# Designing a minibinder against Rpo11

How do you cover a long hydrophobic surface without burying the charges along its rim unpaired? That is the problem at this site on Rpo11, a DNA-directed RNA polymerase subunit from Thermococcus kodakarensis. Our 63-residue binder meets it with a loop and two helices. However believable they look, all the structures and binding effects here are computed, and none is measured.

Target sequence: MRIEVIRREENLLEFYLEGEDHTFANLLTETLHENEHVTFAGYTIEHPITMARKPRFKVVTDGKITPEKALEEAAQKIFDRAREVLEAWKAAIE

Starting binder: NDNEPLGPKGNSPRARRILRLLRKGWRIMKPAILDAMKRFGLKSEDEALRFGMRLAEERKARQ

The two are predicted to dock like this:
Amino acid sequence: MRIEVIRREENLLEFYLEGEDHTFANLLTETLHENEHVTFAGYTIEHPITMARKPRFKVVTDGKITPEKALEEAAQKIFDRAREVLEAWKAAIE
Amino acid sequence: NDNEPLGPKGNSPRARRILRLLRKGWRIMKPAILDAMKRFGLKSEDEALRFGMRLAEERKARQ
């Protein structure tokens, strides 16, 4: 998994997240949208056959936090929730 | 601070922290959602992921 920055402007960050497909990209996008200061989060897979594991993300914030901070907070949320998701799932199947 | 950049190659200390968190989290989640998809006959990994996230939120709210 790697980050390649494409564009950085005031309150806008555009980057590739290489190594995972649309399922992970959906998780990250949904998690970014949970932040009240994120005004836009989305991704596209530019060439679905050849670049299925290189989604291009765009994150825009309202200026109260940076897109980098929003991305870091989303990553922290995913990490914190991972065990909670696993435990909730184990409880549902037992 | 909030203004710490990722760097153009994504190899800054902040980028590395972000990637570590994402990798560790996904390494736990992905096997769980694949298992959920098989057990409950869910249509996709995306559906299984959203279902797991809702279960975790509901379980946390009951604590």

Every change is to the binder, and each mutant is built on and compared with the incumbent, the best design so far.

## 1. R23S/W26D/R39L

Arg23 hydrogen-bonds to the backbone of target Met1, and Arg39 touches target Ile93. Trp26 hydrogen-bonds to target Glu20 and covers target Thr23, Phe24 and Leu27. All told, this mutant is predicted to bind more weakly and is discarded.

Ser23 loses its bond, Leu39 moves to target Trp89, and Asp26 sits beside the like-charged Glu20. Lost packing and repulsion may contribute, but no change is isolated.

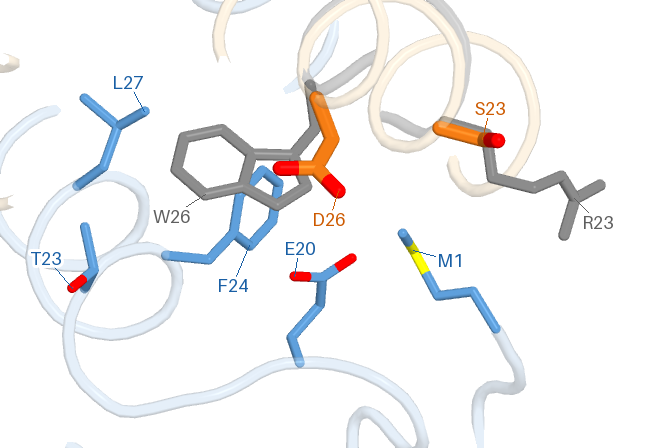
W26D and R23S, old side chains gray and new ones orange, with target Met1, Glu20 and Phe24 in blue. The close-ups each come from a single predicted structure, whose polar contacts are dashed; a bond that most other predictions lack is treated as absent in the text.

## 2. K24E/R59H

Lys24 rests on target Phe79, and Arg59 on target Ala88. The mutant shows essentially unchanged predicted binding, so the incumbent stays.

Both replacements keep those partners, suggesting that neither contact needs a positive charge.

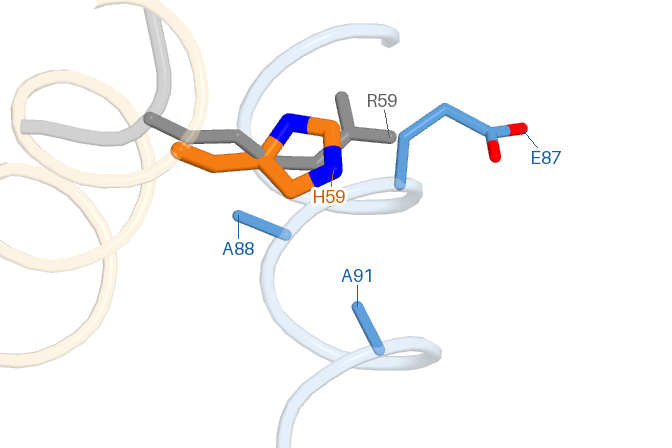
R59H with target Glu87, Ala88 and Ala91.

## 3. K9N/K24E/M53L

Lys9 grazes target Ile3, while Lys24 and Met53 lie against target Phe79 and Arg81, respectively. Applied to the incumbent, these changes slightly favor predicted binding, and all are carried forward.

Asn9 and Glu24 keep the old contacts. Leu53, on the second helix, leaves Arg81 and brushes target Leu27 and Val85. Those nonpolar neighbors may suit leucine, though the credit cannot be divided.

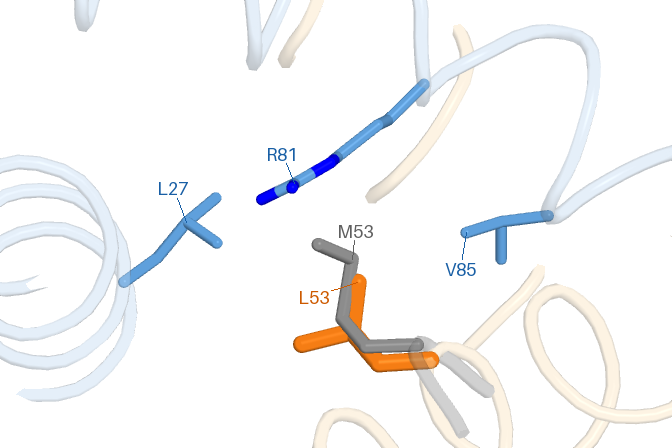
M53L with target Leu27, Arg81 and Val85.

## 4. N9M/D46Q/R50K

Asn9 grazes target Ile3, Asp46 hydrogen-bonds to target His22 and Thr23, and Arg50 has no lasting partner. Given these changes, predicted binding stays about level, and the incumbent remains.

Gln46 bonds to target Asn26 instead, perhaps an even trade. Met9 still only grazes Ile3, and Lys50 scarcely reaches target Glu30.

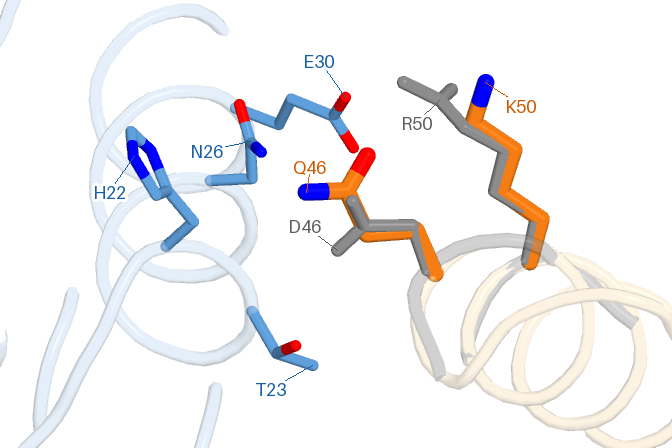
D46Q and R50K with target His22, Thr23, Asn26 and Glu30.

## 5. L19M/L55V

Leu19 covers target Met1, Arg2 and Ile3, while Leu55 skims target Ala88, Trp89 and Ala92. The mutant's modelled binding parallels the incumbent's, so it is not kept.

Met19 retains Arg2 and Ile3, and the shorter Val55 skims only Ala88. These conservative swaps probably preserve enough nonpolar contact.

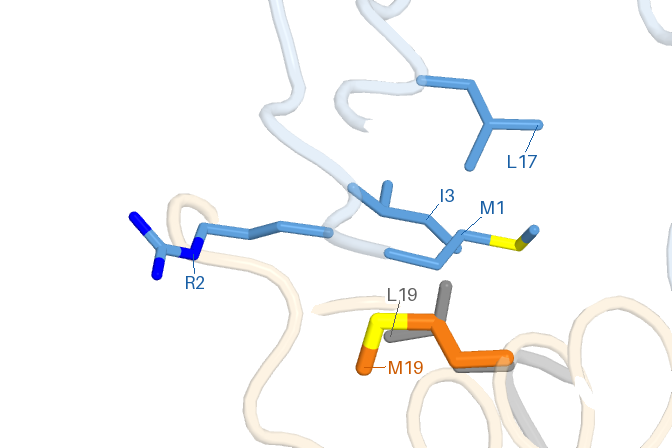
L19M with target Met1, Arg2 and Ile3.

## 6. R14Y/I18W/M29L

Arg14 forms a salt bridge with target Glu72, Ile18 touches target Leu71 and Glu72, and Met29 spans target Leu27, Arg81, Ala82 and Val85. In the calculations, this set appears to compromise binding and is discarded.

Tyr14 exchanges the bridge for a hydrogen bond to target Arg8, Trp18 adds target Ile3 and Phe15, and Leu29 keeps only Ala82 and Val85. Losing the charge pair and methionine's reach may outweigh the added aromatic contact.

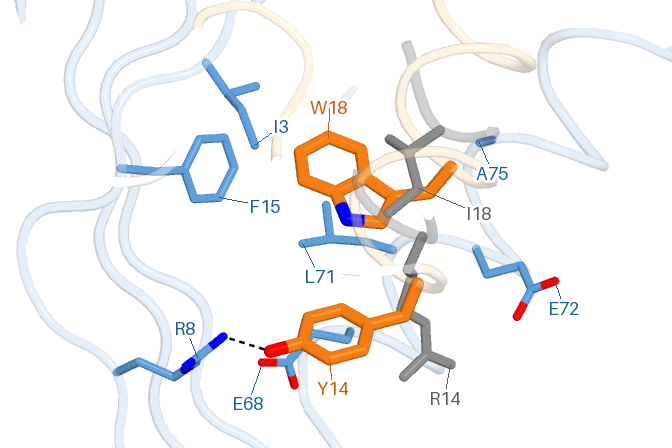
I18W and R14Y with target Ile3, Arg8, Phe15 and Glu72.

## 7. R39W/E45K/A56K

Arg39 lies on target Trp89 and Ile93, Glu45 hydrogen-bonds to target Thr23, and Ala56 meets target Glu84 and Val85. All told, the mutant is expected to bind more weakly, so the incumbent stays.

Lys45 gains a salt bridge to target Asp21 but loses its Thr23 bond, and Trp39 leaves Trp89. Lys56 presses against target Arg81, where repulsion could help cancel the new bridge.

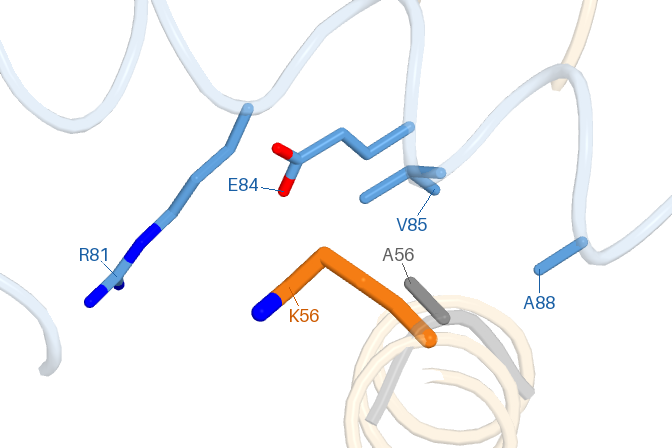
A56K with target Arg81, Glu84 and Val85.

## 8. K38R/F40L/R59H

Lys38 has no lasting partner, Phe40 touches target Trp89, and Arg59 touches target Ala88. This mutant shows better predicted binding and becomes the incumbent.

Arg38 stays free, Leu40 keeps Trp89, and His59 adds target Glu87. The binder's unchanged Leu55 now settles onto Ala88 and Trp89. Since R59H was part of the neutral mutant 2, repacking around the smaller Leu40 is a plausible explanation, though it is not tested alone.

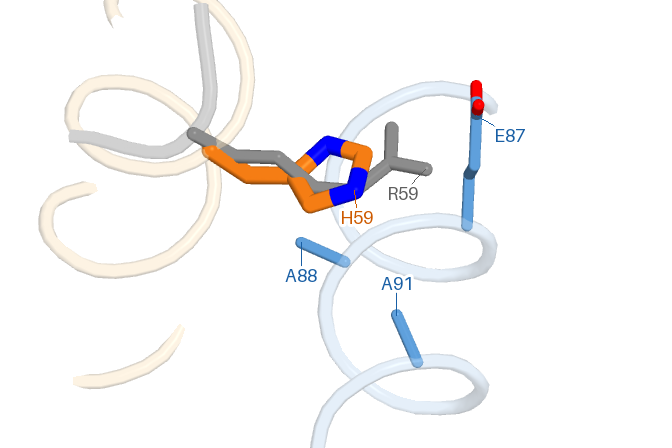
R59H with target Glu87, Ala88 and Ala91.

## 9. R23M/G25I/E45L

Arg23 grazes target Met1, Gly25 in the first helix skims target Phe79 and Ala82, and Glu45 sits near target Asp21. Applied to the incumbent, the changes strongly disfavor predicted binding and are dropped.

Met23 lies on Met1, Leu45 has no partner, and Ile25 reaches target Phe24, Ile78 and Phe79. Binder Pro8 and Trp26 lose their hydrogen bonds to target Val5 and Glu20. A side chain in place of glycine may wedge the helix out of position.

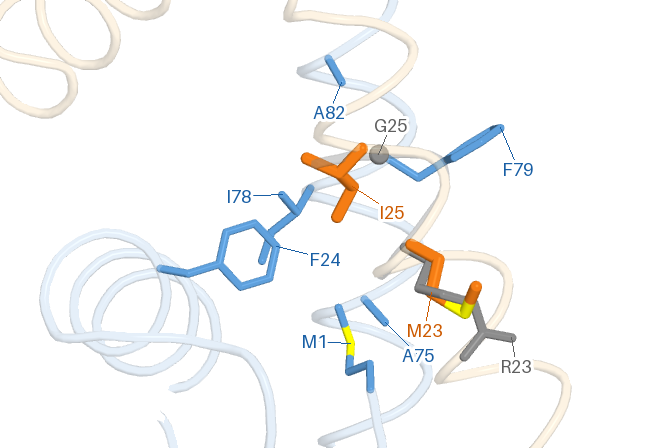
G25I and R23M with target Met1, Phe24, Ile78 and Phe79.

## 10. G25F/F51Y

Gly25 faces target Phe79 and Ala82, and Phe51 touches target Trp89. Given this pair, predicted binding drops, and the incumbent stays.

Tyr51 keeps Trp89. Phe25 meets target Leu27, Ile78, Phe79 and Ala82, while binder Trp26 loses target Thr23 and Leu27. The new ring probably makes its contacts at its neighbor's expense.

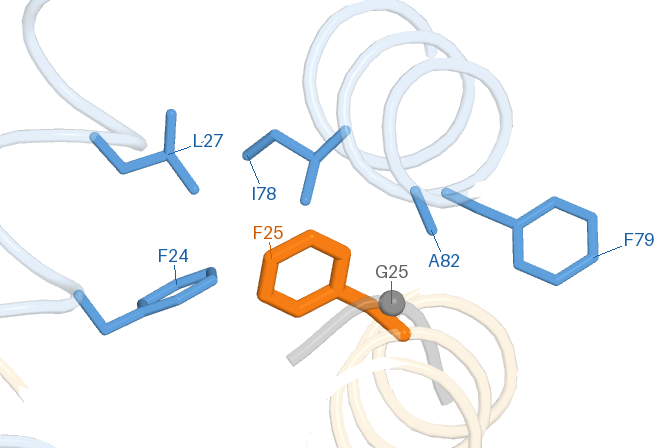
G25F with target Leu27, Ile78, Phe79 and Ala82.

## 11. N11K/P31I

Neither Asn11 in the loop nor Pro31 in the first helix has a consistent target contact. The mutant's computed binding slightly outperforms the incumbent's, and both changes are kept.

Lys11 remains free, Ile31 brushes target Leu86, and binder Ala32 gains target Val85 and Trp89. Proline cannot donate a helical backbone hydrogen bond, so replacing it may help the helix seat, although Lys11 could also contribute.

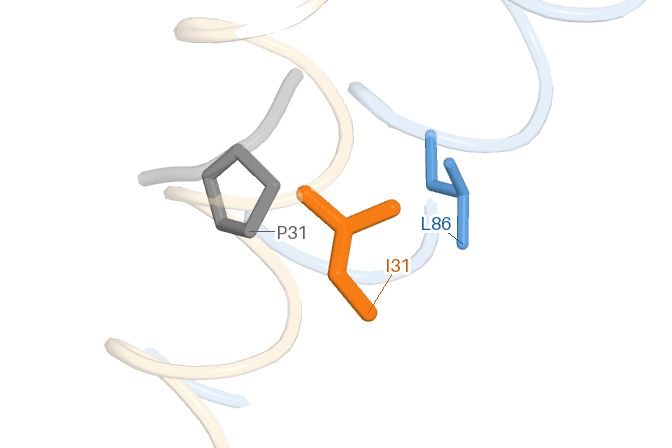
P31I with target Leu86.

## 12. G10Y/I28W/L40I

Gly10 grazes target Ile3, Ile28 nests among target Phe79, Ala82, Arg83 and Leu86, and Leu40 touches target Trp89. In the model, these changes appear to compromise binding and are discarded.

Trp28 keeps only Leu86, and Ile40 hardly reaches Trp89. Tyr10 bonds to the backbone of target Val5, while binder Pro8 loses its own bond there. Poorer packing along the helix is a likely cost.

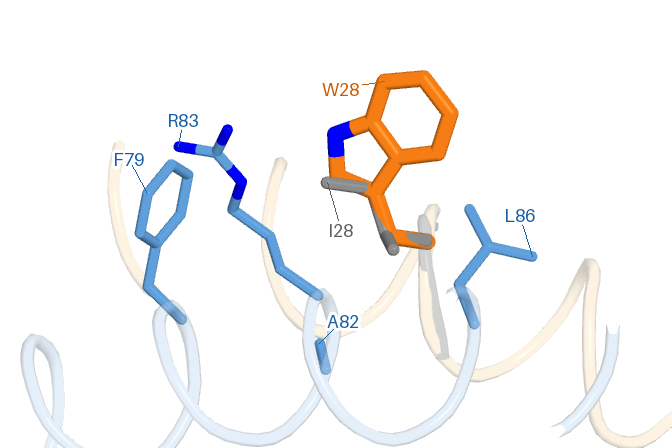
I28W with target Phe79, Ala82, Arg83 and Leu86.

## 13. L22V/K60E

Leu22 touches target Met1, Leu17, Phe24 and Ala75, and Lys60 forms a salt bridge with target Glu84. All told, the mutant is predicted to bind much the same, so the incumbent stays.

Val22 loses only Leu17, while Glu60 faces Glu84 with a like charge. That bridge may be worth little, as is common where water competes.

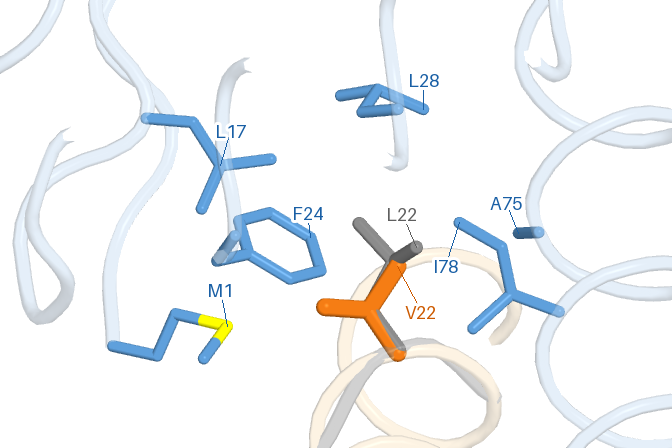
L22V with target Met1, Leu17, Phe24 and Ala75.

## 14. R23L/G25V/D35V

Arg23 hydrogen-bonds to target Met1, Gly25 skims target Phe79 and Ala82, and Asp35 hydrogen-bonds to target Trp89. The mutant shows far poorer predicted binding and is dropped.

Both bonds vanish and the binder shifts, with Leu23 on target Ile3, Glu20 and Phe24, Val25 on Phe79, and Val35 just reaching target Ile93. Crowding at binder position 25 is again a suspect, alongside the lost polar contacts.

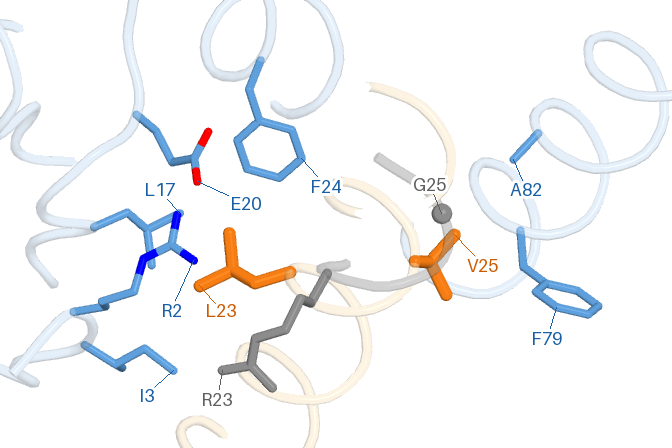
R23L and G25V with target Ile3, Glu20, Phe24 and Phe79.

## 15. E4K/L6W

In the loop, Glu4 grazes target Glu68, and Leu6 covers target Val5, Leu13 and Glu68. Applied to the incumbent, this pair is roughly neutral for predicted binding and is not kept.

Lys4 touches Val5 and Trp6 adds target Ile3 and Leu71, but binder Asp2 and Pro8 lose backbone hydrogen bonds. The loop seems to trade bonding for packing.

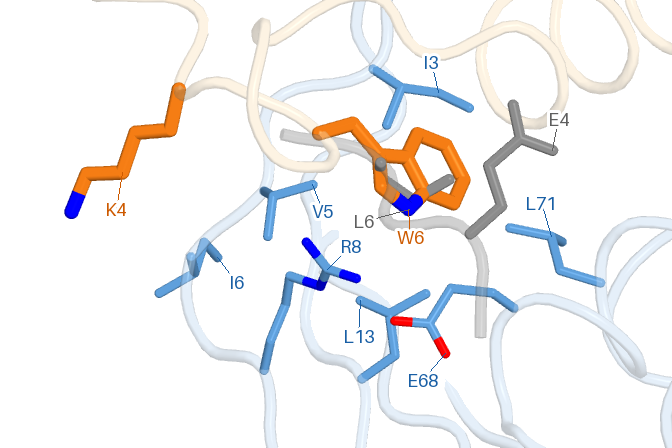
L6W and E4K with target Ile3, Val5, Leu13 and Leu71.

## 16. L19F/L21N/M29W

Leu19 covers the target's first three residues, Leu21 lies on target Ala75, Gln76 and Phe79, and Met29 on target Ala82 and Val85. Given these changes, predicted binding drops sharply, and the incumbent remains.

Phe19 meets target Ile3 and Leu17, Asn21 hydrogen-bonds to Gln76, and Trp29 bonds to the backbone of target Ile78. The new contacts do not explain the fall, though two bulky rings may strain the fit.

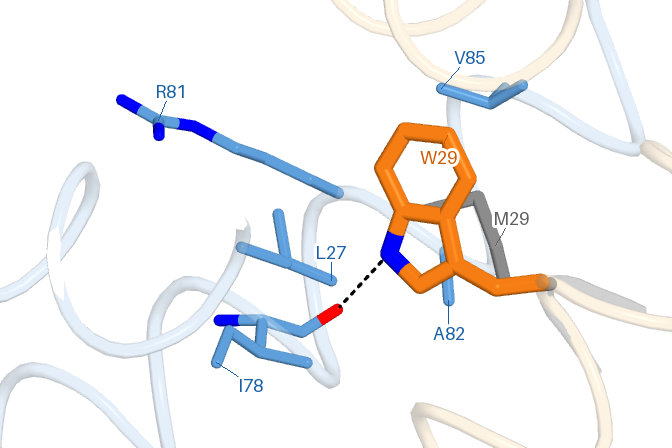
M29W with target Leu27, Ile78, Ala82 and Val85.

## 17. P8I/L21H/K60R

Pro8 pairs backbones with target Val5, Leu21 touches target Ala75, Gln76 and Phe79, and Lys60 bridges to target Glu84. The mutant's expected binding parallels the incumbent's, so nothing is carried forward.

These interactions all survive, which probably explains the tie. His21 adds a hydrogen bond to Gln76 without evident benefit.

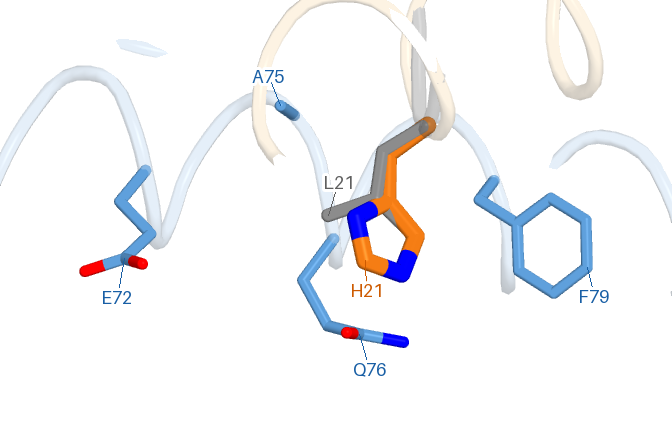
L21H with target Ala75, Gln76 and Phe79.

## 18. W26E/L55I

Trp26 bonds to target Glu20 and covers target Thr23, Phe24 and Leu27, while Leu55 touches target Ala88 and Trp89. In the calculations, the pair appears neutral for binding, and the incumbent stays.

Ile55 keeps both partners. Glu26 packs only against Phe24, near the acidic target Glu20 and Asp21. Binder Met29 gains Phe24 and might compensate, but the tolerance is largely unexplained, and it cautions against blaming W26D alone for mutant 1.

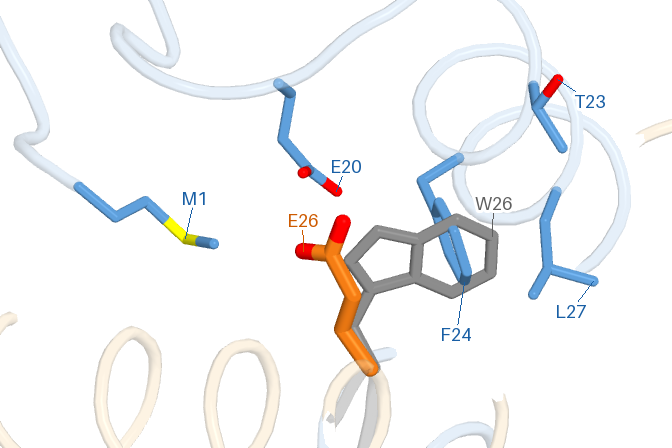
W26E with target Glu20, Thr23, Phe24 and Leu27.

## What this target wants

The overall best is mutant 11, carrying K9N/N11K/K24E/P31I/K38R/F40L/M53L/R59H. It is predicted to bind far better than the start, with a confidently modelled interface.

Final binder: NDNEPLGPNGKSPRARRILRLLREGWRIMKIAILDAMRRLGLKSEDEALRFGLRLAEEHKARQ

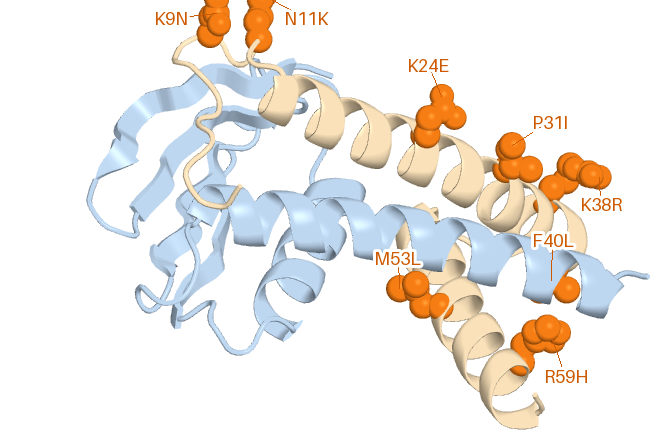
The final complex, target pale blue and binder pale orange, with side chains that differ from the start as orange spheres.

The predictions favor a first helix with medium-sized nonpolar side chains, binder Ile18, Leu19, Leu21, Leu22, Ile28 and Met29, laid across the target's N-terminus and its helix from Leu71 to Leu86. They also favor enclosing target Trp89 with binder Ala32, Ala36, Arg39, Leu40, Phe51 and Leu55, plus a hydrogen bond from Asp35. At the rim, the best design pairs binder Arg14 and Arg17 with target Glu72, while binder positions 24 and 60 seem tolerant of either charge.

Because the changes come in groups, the warnings are inferences. The predictions favor keeping binder Gly25, since every mutant with a bulky residue there fares worse. They also lean against proline at binder position 31, lysine at 56 beside target Arg81, and tryptophan at 18, 28 or 29, where fit seems to matter more than size.